A tyrosine lies in a strand of this Lactococcus prophage protein, with a methionine and an isoleucine next in line, and our starting nanobody gathers around it. Everything that follows, structures and binding effects alike, is a model's prediction, and experiments might tell a different story.

Here is the target: MSFDSYASWLDQLKTIGLSDIIFRVESEIKEDALYIEINDTQRIRSDNDYMIIGYTYQVRLYVTKSNSPFIEKVSEMLTEGLAEGKWDEKNQMYVYSGMISIAGKYET

And here is the starting nanobody: QVQLQESGGGLVQPGGSLRLSCAASGSVDSILLTGWYRQPPGKQREWVATIDDNGKTEYADSVKGRFAISRDNAKNTVYLQMNDLKPEDTAVYYCNAQTPYGESWGQGTQVTVSS

Modelled complex:
């Protein structure tokens, strides 16, 4: 699945019923949640502009159960789905990682 | 969601210096780039300098070595130190912030370099 913007991707993520979706800030994770980071940006430079034209987001899905339906639902919203999960002893949860690239602002 | 306010413009003689400030408010944690642009009288707006959230800076060739962009994260403020000012630097200077949701512009501050 692909998205034209961060906002459209976030709107779809909000529909799946996670307890929290966390963007770039430290937060305590106690229930099923998705943590979003920016892994990279693609930029262009011209005489009139210096701008981001693309983002690579990295996500970490924290779930209490290894058979959580959130694993498939989040996986469908990423470029190559979620990687094999692992147990996070600190949070007592399963953690799945994945990435998606989304276009940035475009000016013509 | 991000609001920007420029300050520090004014009238200065050639060879002088000014420091512009850009104070950010609102969803400041989402800002990935902050930059300075300028619009000289009767010309298109042009890019001047940019600082990213890792502190990496880039400059237009016309200002490299004379201007320095910096950031104070505690104040959510980005600065443009302008040294060795020339009449060609006369413009309205605008601050810009780029986020995943889009970009924000300040209202601009006038810099006039006149003998």
């Amino acid at each position: 699945m692909s998205f034209d913007s961060y906002a459209s991707w976030l709107d779809q993520l909000k529909t799946i019923g996670l307890s929290d979706i966390i963007f770039r800030v430290e937060s305590e994770i106690k229930e099923d949640a998705l943590y979003i980071e920016i892994n990279d940006t693609q930029r262009i430079r011209s005489d009139n502009d210096y701008m981001i034209i693309g983002y690579t987001y990295q996500v970490r899905l924290y779930v209490t159960k290894s058979n959580s339906p959130f694993i498939e639902k989040v996986s469908e919203m990423l470029t190559e789905g979620l990687a094999e999960g692992k147990w996070d002893e600190k949070n007592q949860m399963y953690v799945y990682s994945g990435m998606i690239s989304i276009a940035g602002k475009y000016e013509t | 969601q991000v609001q920007l306010q420029e300050s520090g413009g004014g009238l200065v003689q050639p060879g002088g210096s000014l420091r512009l400030s850009c104070a950010a408010s609102g969803s400041v944690d989402s800002i990935l780039l902050t930059g300075w642009y300028r619009q000289p009288p009767g010309k298109q707006r042009e890019w001047v300098a940019t600082i990213d959230d890792n502190g990496k800076t880039e400059y237009a060739d016309s200002v490299k070595g004379r201007f320095a962009i910096s950031r104070d994260n505690a104040k959510n403020t980005v600065y443009l130190q302008m040294n060795d000012l020339k009449p060609e630097d006369t413009a309205v200077y605008y601050c810009n912030a780029q986020t995943p949701y889009g970009e924000s512009w300040g209202q601009g501050t006038q810099v006039t370099v006149s003998s």

We number straight along each chain, without an antibody scheme. That tyrosine is the target's Tyr50, and the binder meets it with Leu33, Trp47, Thr50 and Glu58. Every swap is made in the binder, and each mutant is built from the best design so far, the incumbent, and compared with it.

## Mutant 1: CDR3

With p.Glu103Asn, computed binding goes up. Glu103 forms a salt bridge with the target's Lys105, whereas the neutral asparagine only brushes the target's Met51, Lys105 and Glu107. Why would giving up a salt bridge help? Perhaps it removes a negative charge near Glu107. Elsewhere, the binder's Ile31 and Leu32 pick up target Arg24, and its Pro100 reaches target Tyr57. This becomes the incumbent.

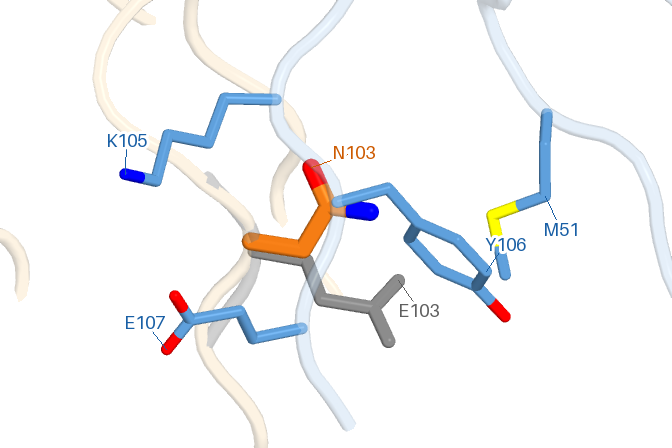
Here is p.Glu103Asn, old side chain in gray and new in orange, with the target's Met51, Lys105, Tyr106 and Glu107 in blue. Throughout, dashed lines are the polar contacts of just the one model drawn; the text counts only contacts that most of the models share.

## Mutant 2: all three loops

The combination p.Asp29Ser + p.Asp52Leu + p.Asn103Glu is predicted to diminish binding severely. In the incumbent, Asp29 touches the target's Arg24 and Val25, and Asp52 pairs with its Arg43. The mutant cannot be placed reliably, so we have no new contacts to read. Leucine cannot make that salt bridge, but we cannot single out one swap.

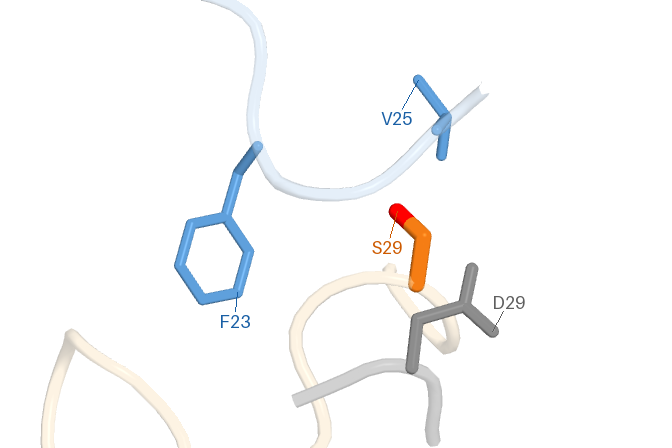
The p.Asp29Ser swap, beside target Phe23 and Val25.

## Mutant 3: CDR3

Next, p.Pro100Thr gives a poorer predicted binder. Proline nestles among the target's aromatic Tyr6, Phe23, Tyr55 and Tyr57. Threonine keeps the tyrosines but loses Phe23, and CDR1 slips from target Val25. Proline's rigid, nonpolar ring probably suits these surroundings and steadies the loop, so it stays.

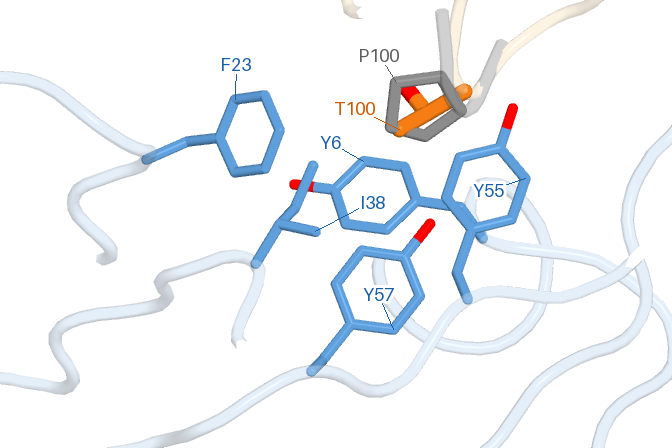
The p.Pro100Thr swap, among target Tyr6, Phe23, Tyr55 and Tyr57.

## Mutant 4: CDR1

The swap p.Ser30Tyr is predicted to be tolerated, with essentially no change. Serine only grazes the target's Phe23 and Arg24, while tyrosine reaches far enough to lie against Tyr6 and Phe23. The extra aromatic contact brings no clear return, and the incumbent stands.

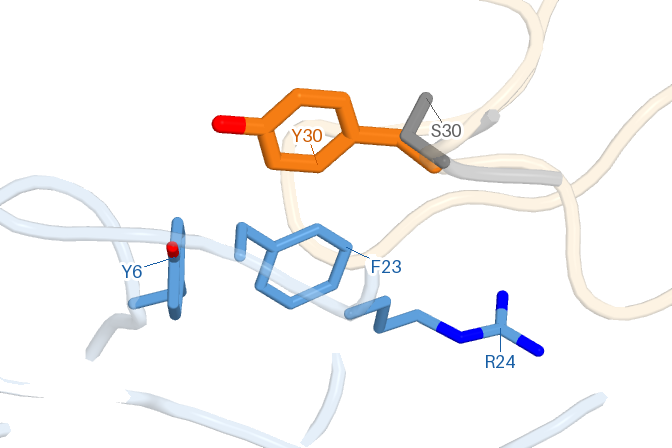
The p.Ser30Tyr swap, with target Tyr6, Phe23 and Arg24.

## Mutant 5: CDR1 and CDR3

Together, p.Asp29His + p.Ser30Tyr + p.Tyr101Phe are predicted to boost binding. His29 keeps the backbone hydrogen bond to the target's Arg24 and the contact with Val25, and adds Phe23. Tyr30 again meets the target's Tyr6 and Phe23. Phe101, lacking the hydroxyl, extends from Tyr6 to Ala7 and Leu10 in the same target helix.

Better coverage of this largely nonpolar patch is a plausible explanation. Tyr30 did little alone, so the other swaps or the combination presumably matter. All three enter the incumbent.

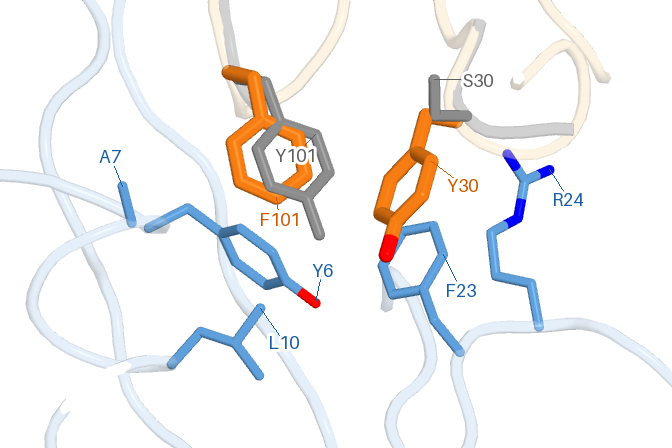
The p.Tyr101Phe and p.Ser30Tyr swaps, with target Tyr6, Ala7, Leu10, Phe23 and Arg24.

## Mutant 6: CDR3

With p.Phe101His, computed binding holds about level. The smaller, more polar ring keeps the target's Tyr6 but lets go of Ala7 and Leu10. That suggests those outer contacts are worth little, and a ring against Tyr6 may be enough. We keep phenylalanine.

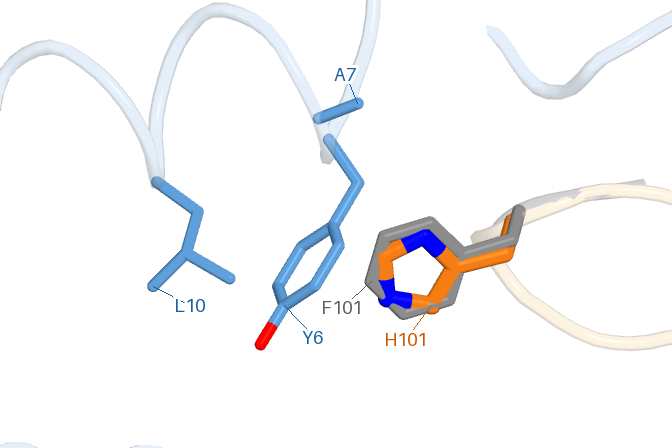
The p.Phe101His swap, facing target Tyr6, Ala7 and Leu10.

## Mutant 7: CDR1

Now p.Leu33Arg, which is expected to hurt badly. Leucine sits against the target's Tyr50, Met51 and Ile52, and with arginine the model finds no trustworthy arrangement of the complex. A long, charged side chain probably fits poorly on this hydrophobic stretch, especially with the target's Arg43 nearby. Leu33 remains.

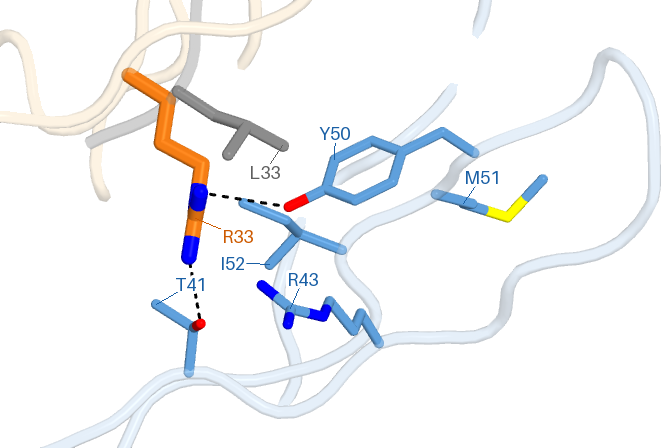
The p.Leu33Arg swap, with target Arg43, Tyr50, Met51 and Ile52.

## Mutant 8: CDR2

The swap p.Tyr59Trp leaves predicted binding much as it was. Either residue forms a hydrogen bond to the target's Arg45 through its own backbone, which a larger ring need not disturb. The incumbent is unchanged.

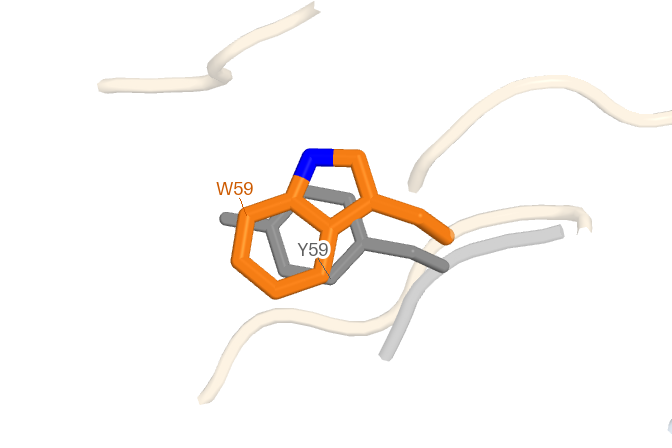
The p.Tyr59Trp swap, with no target residue near enough to draw.

## Mutant 9: CDR1

The change p.Leu32Ile is predicted to be advantageous. Leucine contacts the target's Ile38, Ile52 and Tyr55, and isoleucine holds these while adding Arg24. Farther away, the binder's Tyr37 and Gln98 both engage target Tyr106, although binder Asp61 loses its salt bridge to target Arg45.

These side chains are equal in size, so we may be seeing an effect of shape: isoleucine branches closer to the backbone and could seat the loop better. Ile32 joins the incumbent.

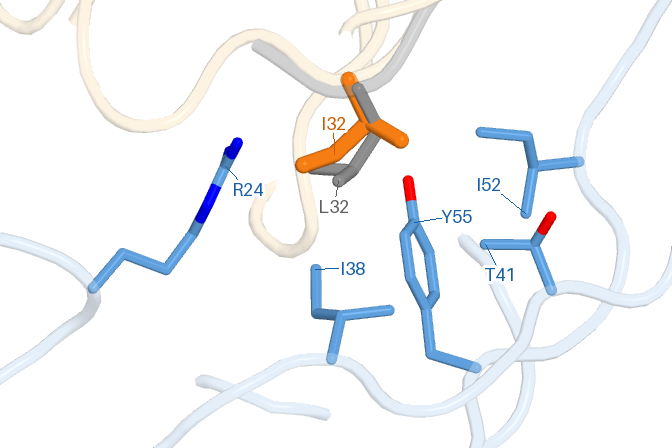
The p.Leu32Ile swap, among target Arg24, Ile38, Ile52 and Tyr55.

## Mutant 10: CDR1

With p.Leu33Glu, computed binding goes down sharply. Glutamate makes a salt bridge with the target's Arg43 and still touches Ile52, but it gives up leucine's contact with Tyr50. The binder's Tyr37 also loses its hydrogen bond to target Tyr106. Both charges have now fared badly here, which suggests the position needs nonpolar surface. We keep leucine.

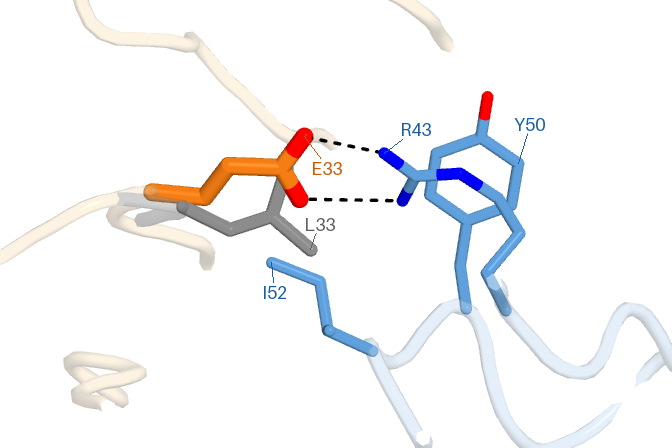
The p.Leu33Glu swap, with target Arg43, Tyr50 and Ile52.

## Mutant 11: CDR2

For p.Thr50Ser, the prediction is essentially neutral. Serine rests against the target's Tyr50 as threonine does, so the methyl group seems dispensable. With nothing gained, threonine stays.

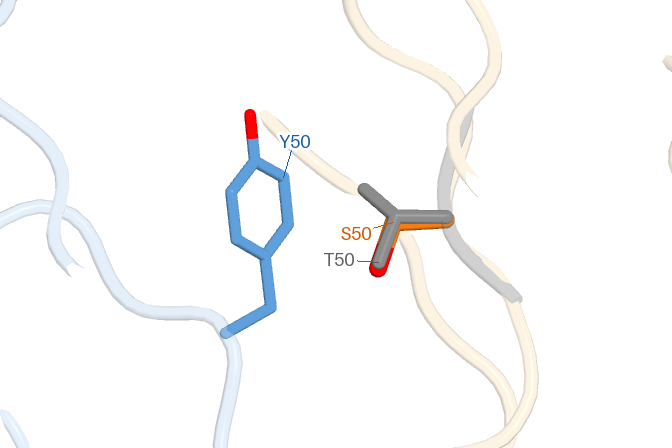
The p.Thr50Ser swap, against target Tyr50.

## Mutant 12: CDR1 and CDR3

The set p.Ile32Leu + p.Phe101Tyr + p.Asn103Glu makes a far poorer predicted binder. Each swap restores a starting residue. Leu32 loses the target's Arg24, and Tyr101 loses its Leu10. By this stage Asn103 lies against the target's Tyr106 and Glu107, hydrogen bonding to the latter's backbone, and glutamate retains only Tyr106.

The drop agrees with the earlier single swaps at positions 32 and 103, though we cannot apportion it. The incumbent holds.

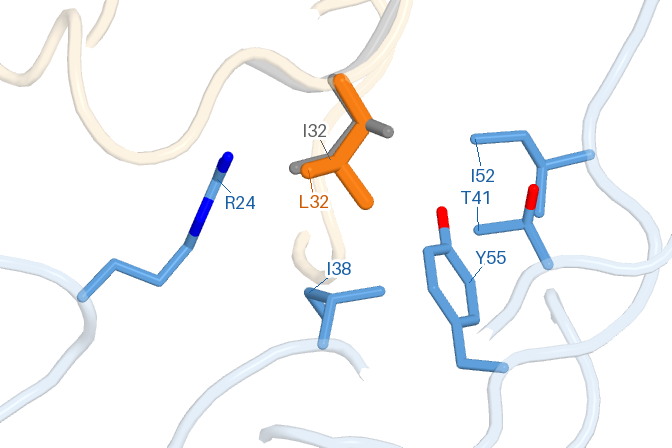
The p.Ile32Leu swap, with target Arg24, Ile38, Ile52 and Tyr55.

## Mutant 13: all three loops

The combination p.Ile32Trp + p.Thr50Phe + p.Gln98Trp is predicted to be very damaging. Trp32 reaches the target's Thr41 but abandons its Ile52 and Tyr55. Phe50 simply keeps the contact with target Tyr50. Trp98 gains nonpolar contact with target Ile52, but forfeits glutamine's hydrogen bonds to the backbone of Tyr50 and Ile52. Crowding and lost hydrogen bonds could both contribute, and none of these swaps is kept.

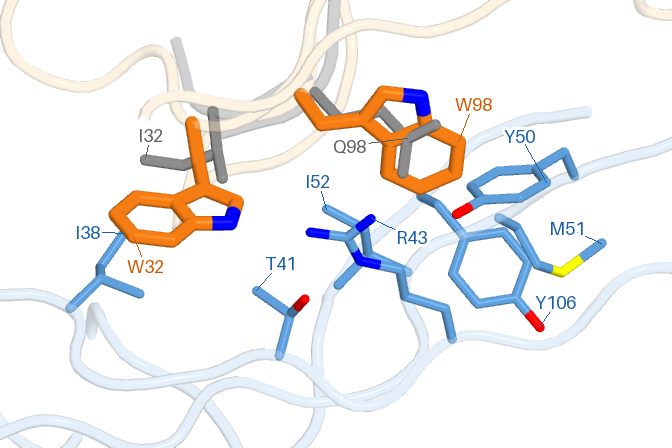
The p.Ile32Trp and p.Gln98Trp swaps, with target Ile38, Thr41, Tyr50, Met51, Ile52 and Tyr106.

## Mutant 14: CDR2

With p.Tyr59Phe, computed binding scarcely moves. The binder's backbone still bonds to the target's Arg45. As with tryptophan, the choice of ring appears unimportant, and we stay with tyrosine.

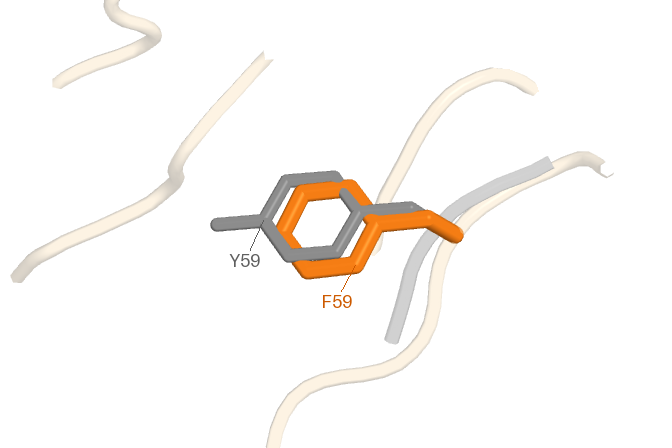
The p.Tyr59Phe swap, with no target residue within drawing range.

## Mutant 15: all three loops

Taken together, p.Ile32Arg + p.Asp53Gly + p.Gly102Lys are expected to hurt a great deal. Arg32 puts a positive charge beside the target's Arg24 and loses its Ile52. Gly53 gives up aspartate's salt bridge to that same arginine. Lys102 finds no lasting partner, where glycine had skimmed target Lys105. Trading attraction for repulsion around Arg24 is a likely cause, although these swaps are not tested separately. The incumbent survives.

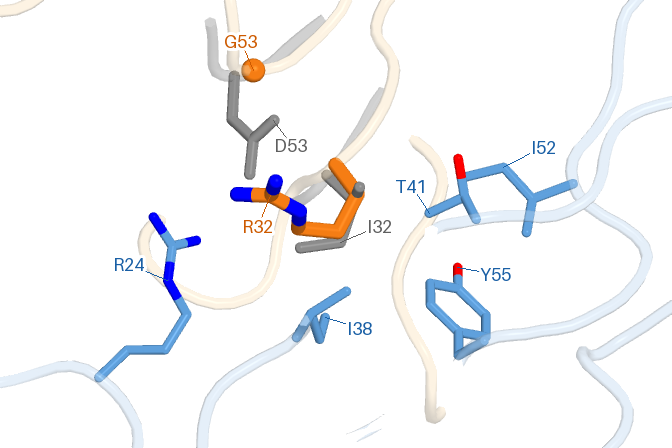
The p.Ile32Arg and p.Asp53Gly swaps, with target Arg24, Ile38, Ile52 and Tyr55.

## Mutant 16: CDR3

On its own, p.Gln98Trp is predicted to diminish binding. Tryptophan touches the target's Met51, Ile52 and Tyr106, but the hydrogen bonds to the backbone of Tyr50 and Ile52 disappear again. Glutamine's amide can both donate and accept, which probably suits an exposed strand edge. The loss is smaller than in mutant 13, suggesting the other swaps there added harm. Gln98 stays.

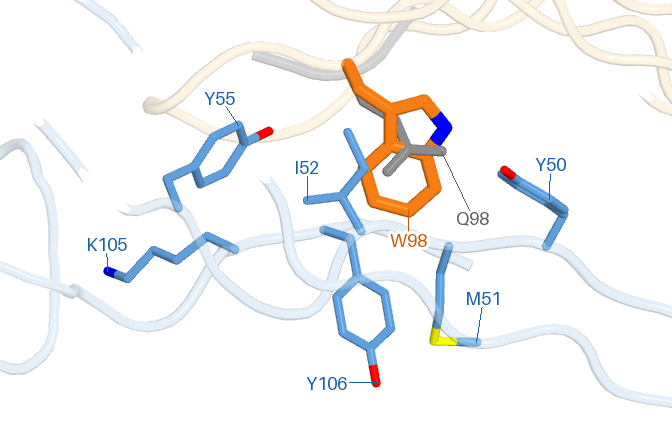
The p.Gln98Trp swap, with target Tyr50, Met51, Ile52 and Tyr106.

So the best design is mutant 9, carrying p.Asp29His + p.Ser30Tyr + p.Leu32Ile + p.Tyr101Phe + p.Glu103Asn. It is a far better predicted binder than our starting point, and its interface is modelled with confidence.

Here is its sequence: QVQLQESGGGLVQPGGSLRLSCAASGSVHYIILTGWYRQPPGKQREWVATIDDNGKTEYADSVKGRFAISRDNAKNTVYLQMNDLKPEDTAVYYCNAQTPFGNSWGQGTQVTVSS

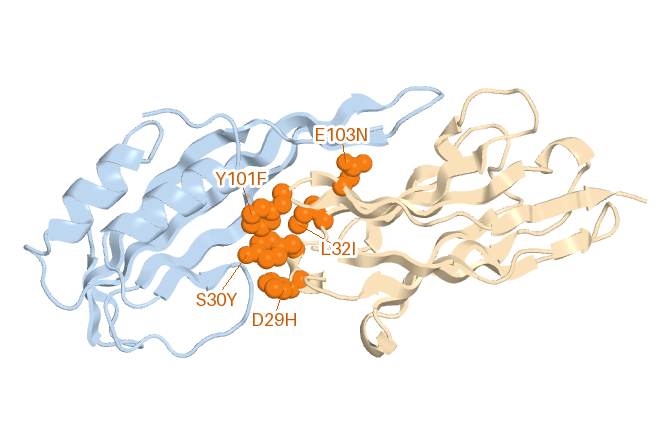
The final complex, target in pale blue and binder in pale orange, with side chains that differ from the start as orange spheres.

What does this target want? At the center, the predictions favor medium-sized aliphatic side chains: Ile32 against the target's Ile38, Ile52 and Tyr55, and Leu33 against its Tyr50 and Ile52. They favor Gln98 for bonding to that strand's backbone, Pro100 among the target's aromatics, and neutral Asn103 near its Glu107. Rings at binder positions 29, 30 and 101 are favored as a group, while positions 50 and 59 accept conservative swaps.

The binder's Asp52 and Asp53 face target Arg43 and Arg24 and look worth keeping, though each was only removed alongside other swaps. Its framework Tyr37 and Trp47 also sit in the interface, but were never varied. The predictions argue against either charge at position 33, tryptophan at 98 and, less certainly, a bulky or positive residue at 32. Above all, they favor preserving the nonpolar fit and the backbone hydrogen bonds, even when a new salt bridge or a larger ring is on offer.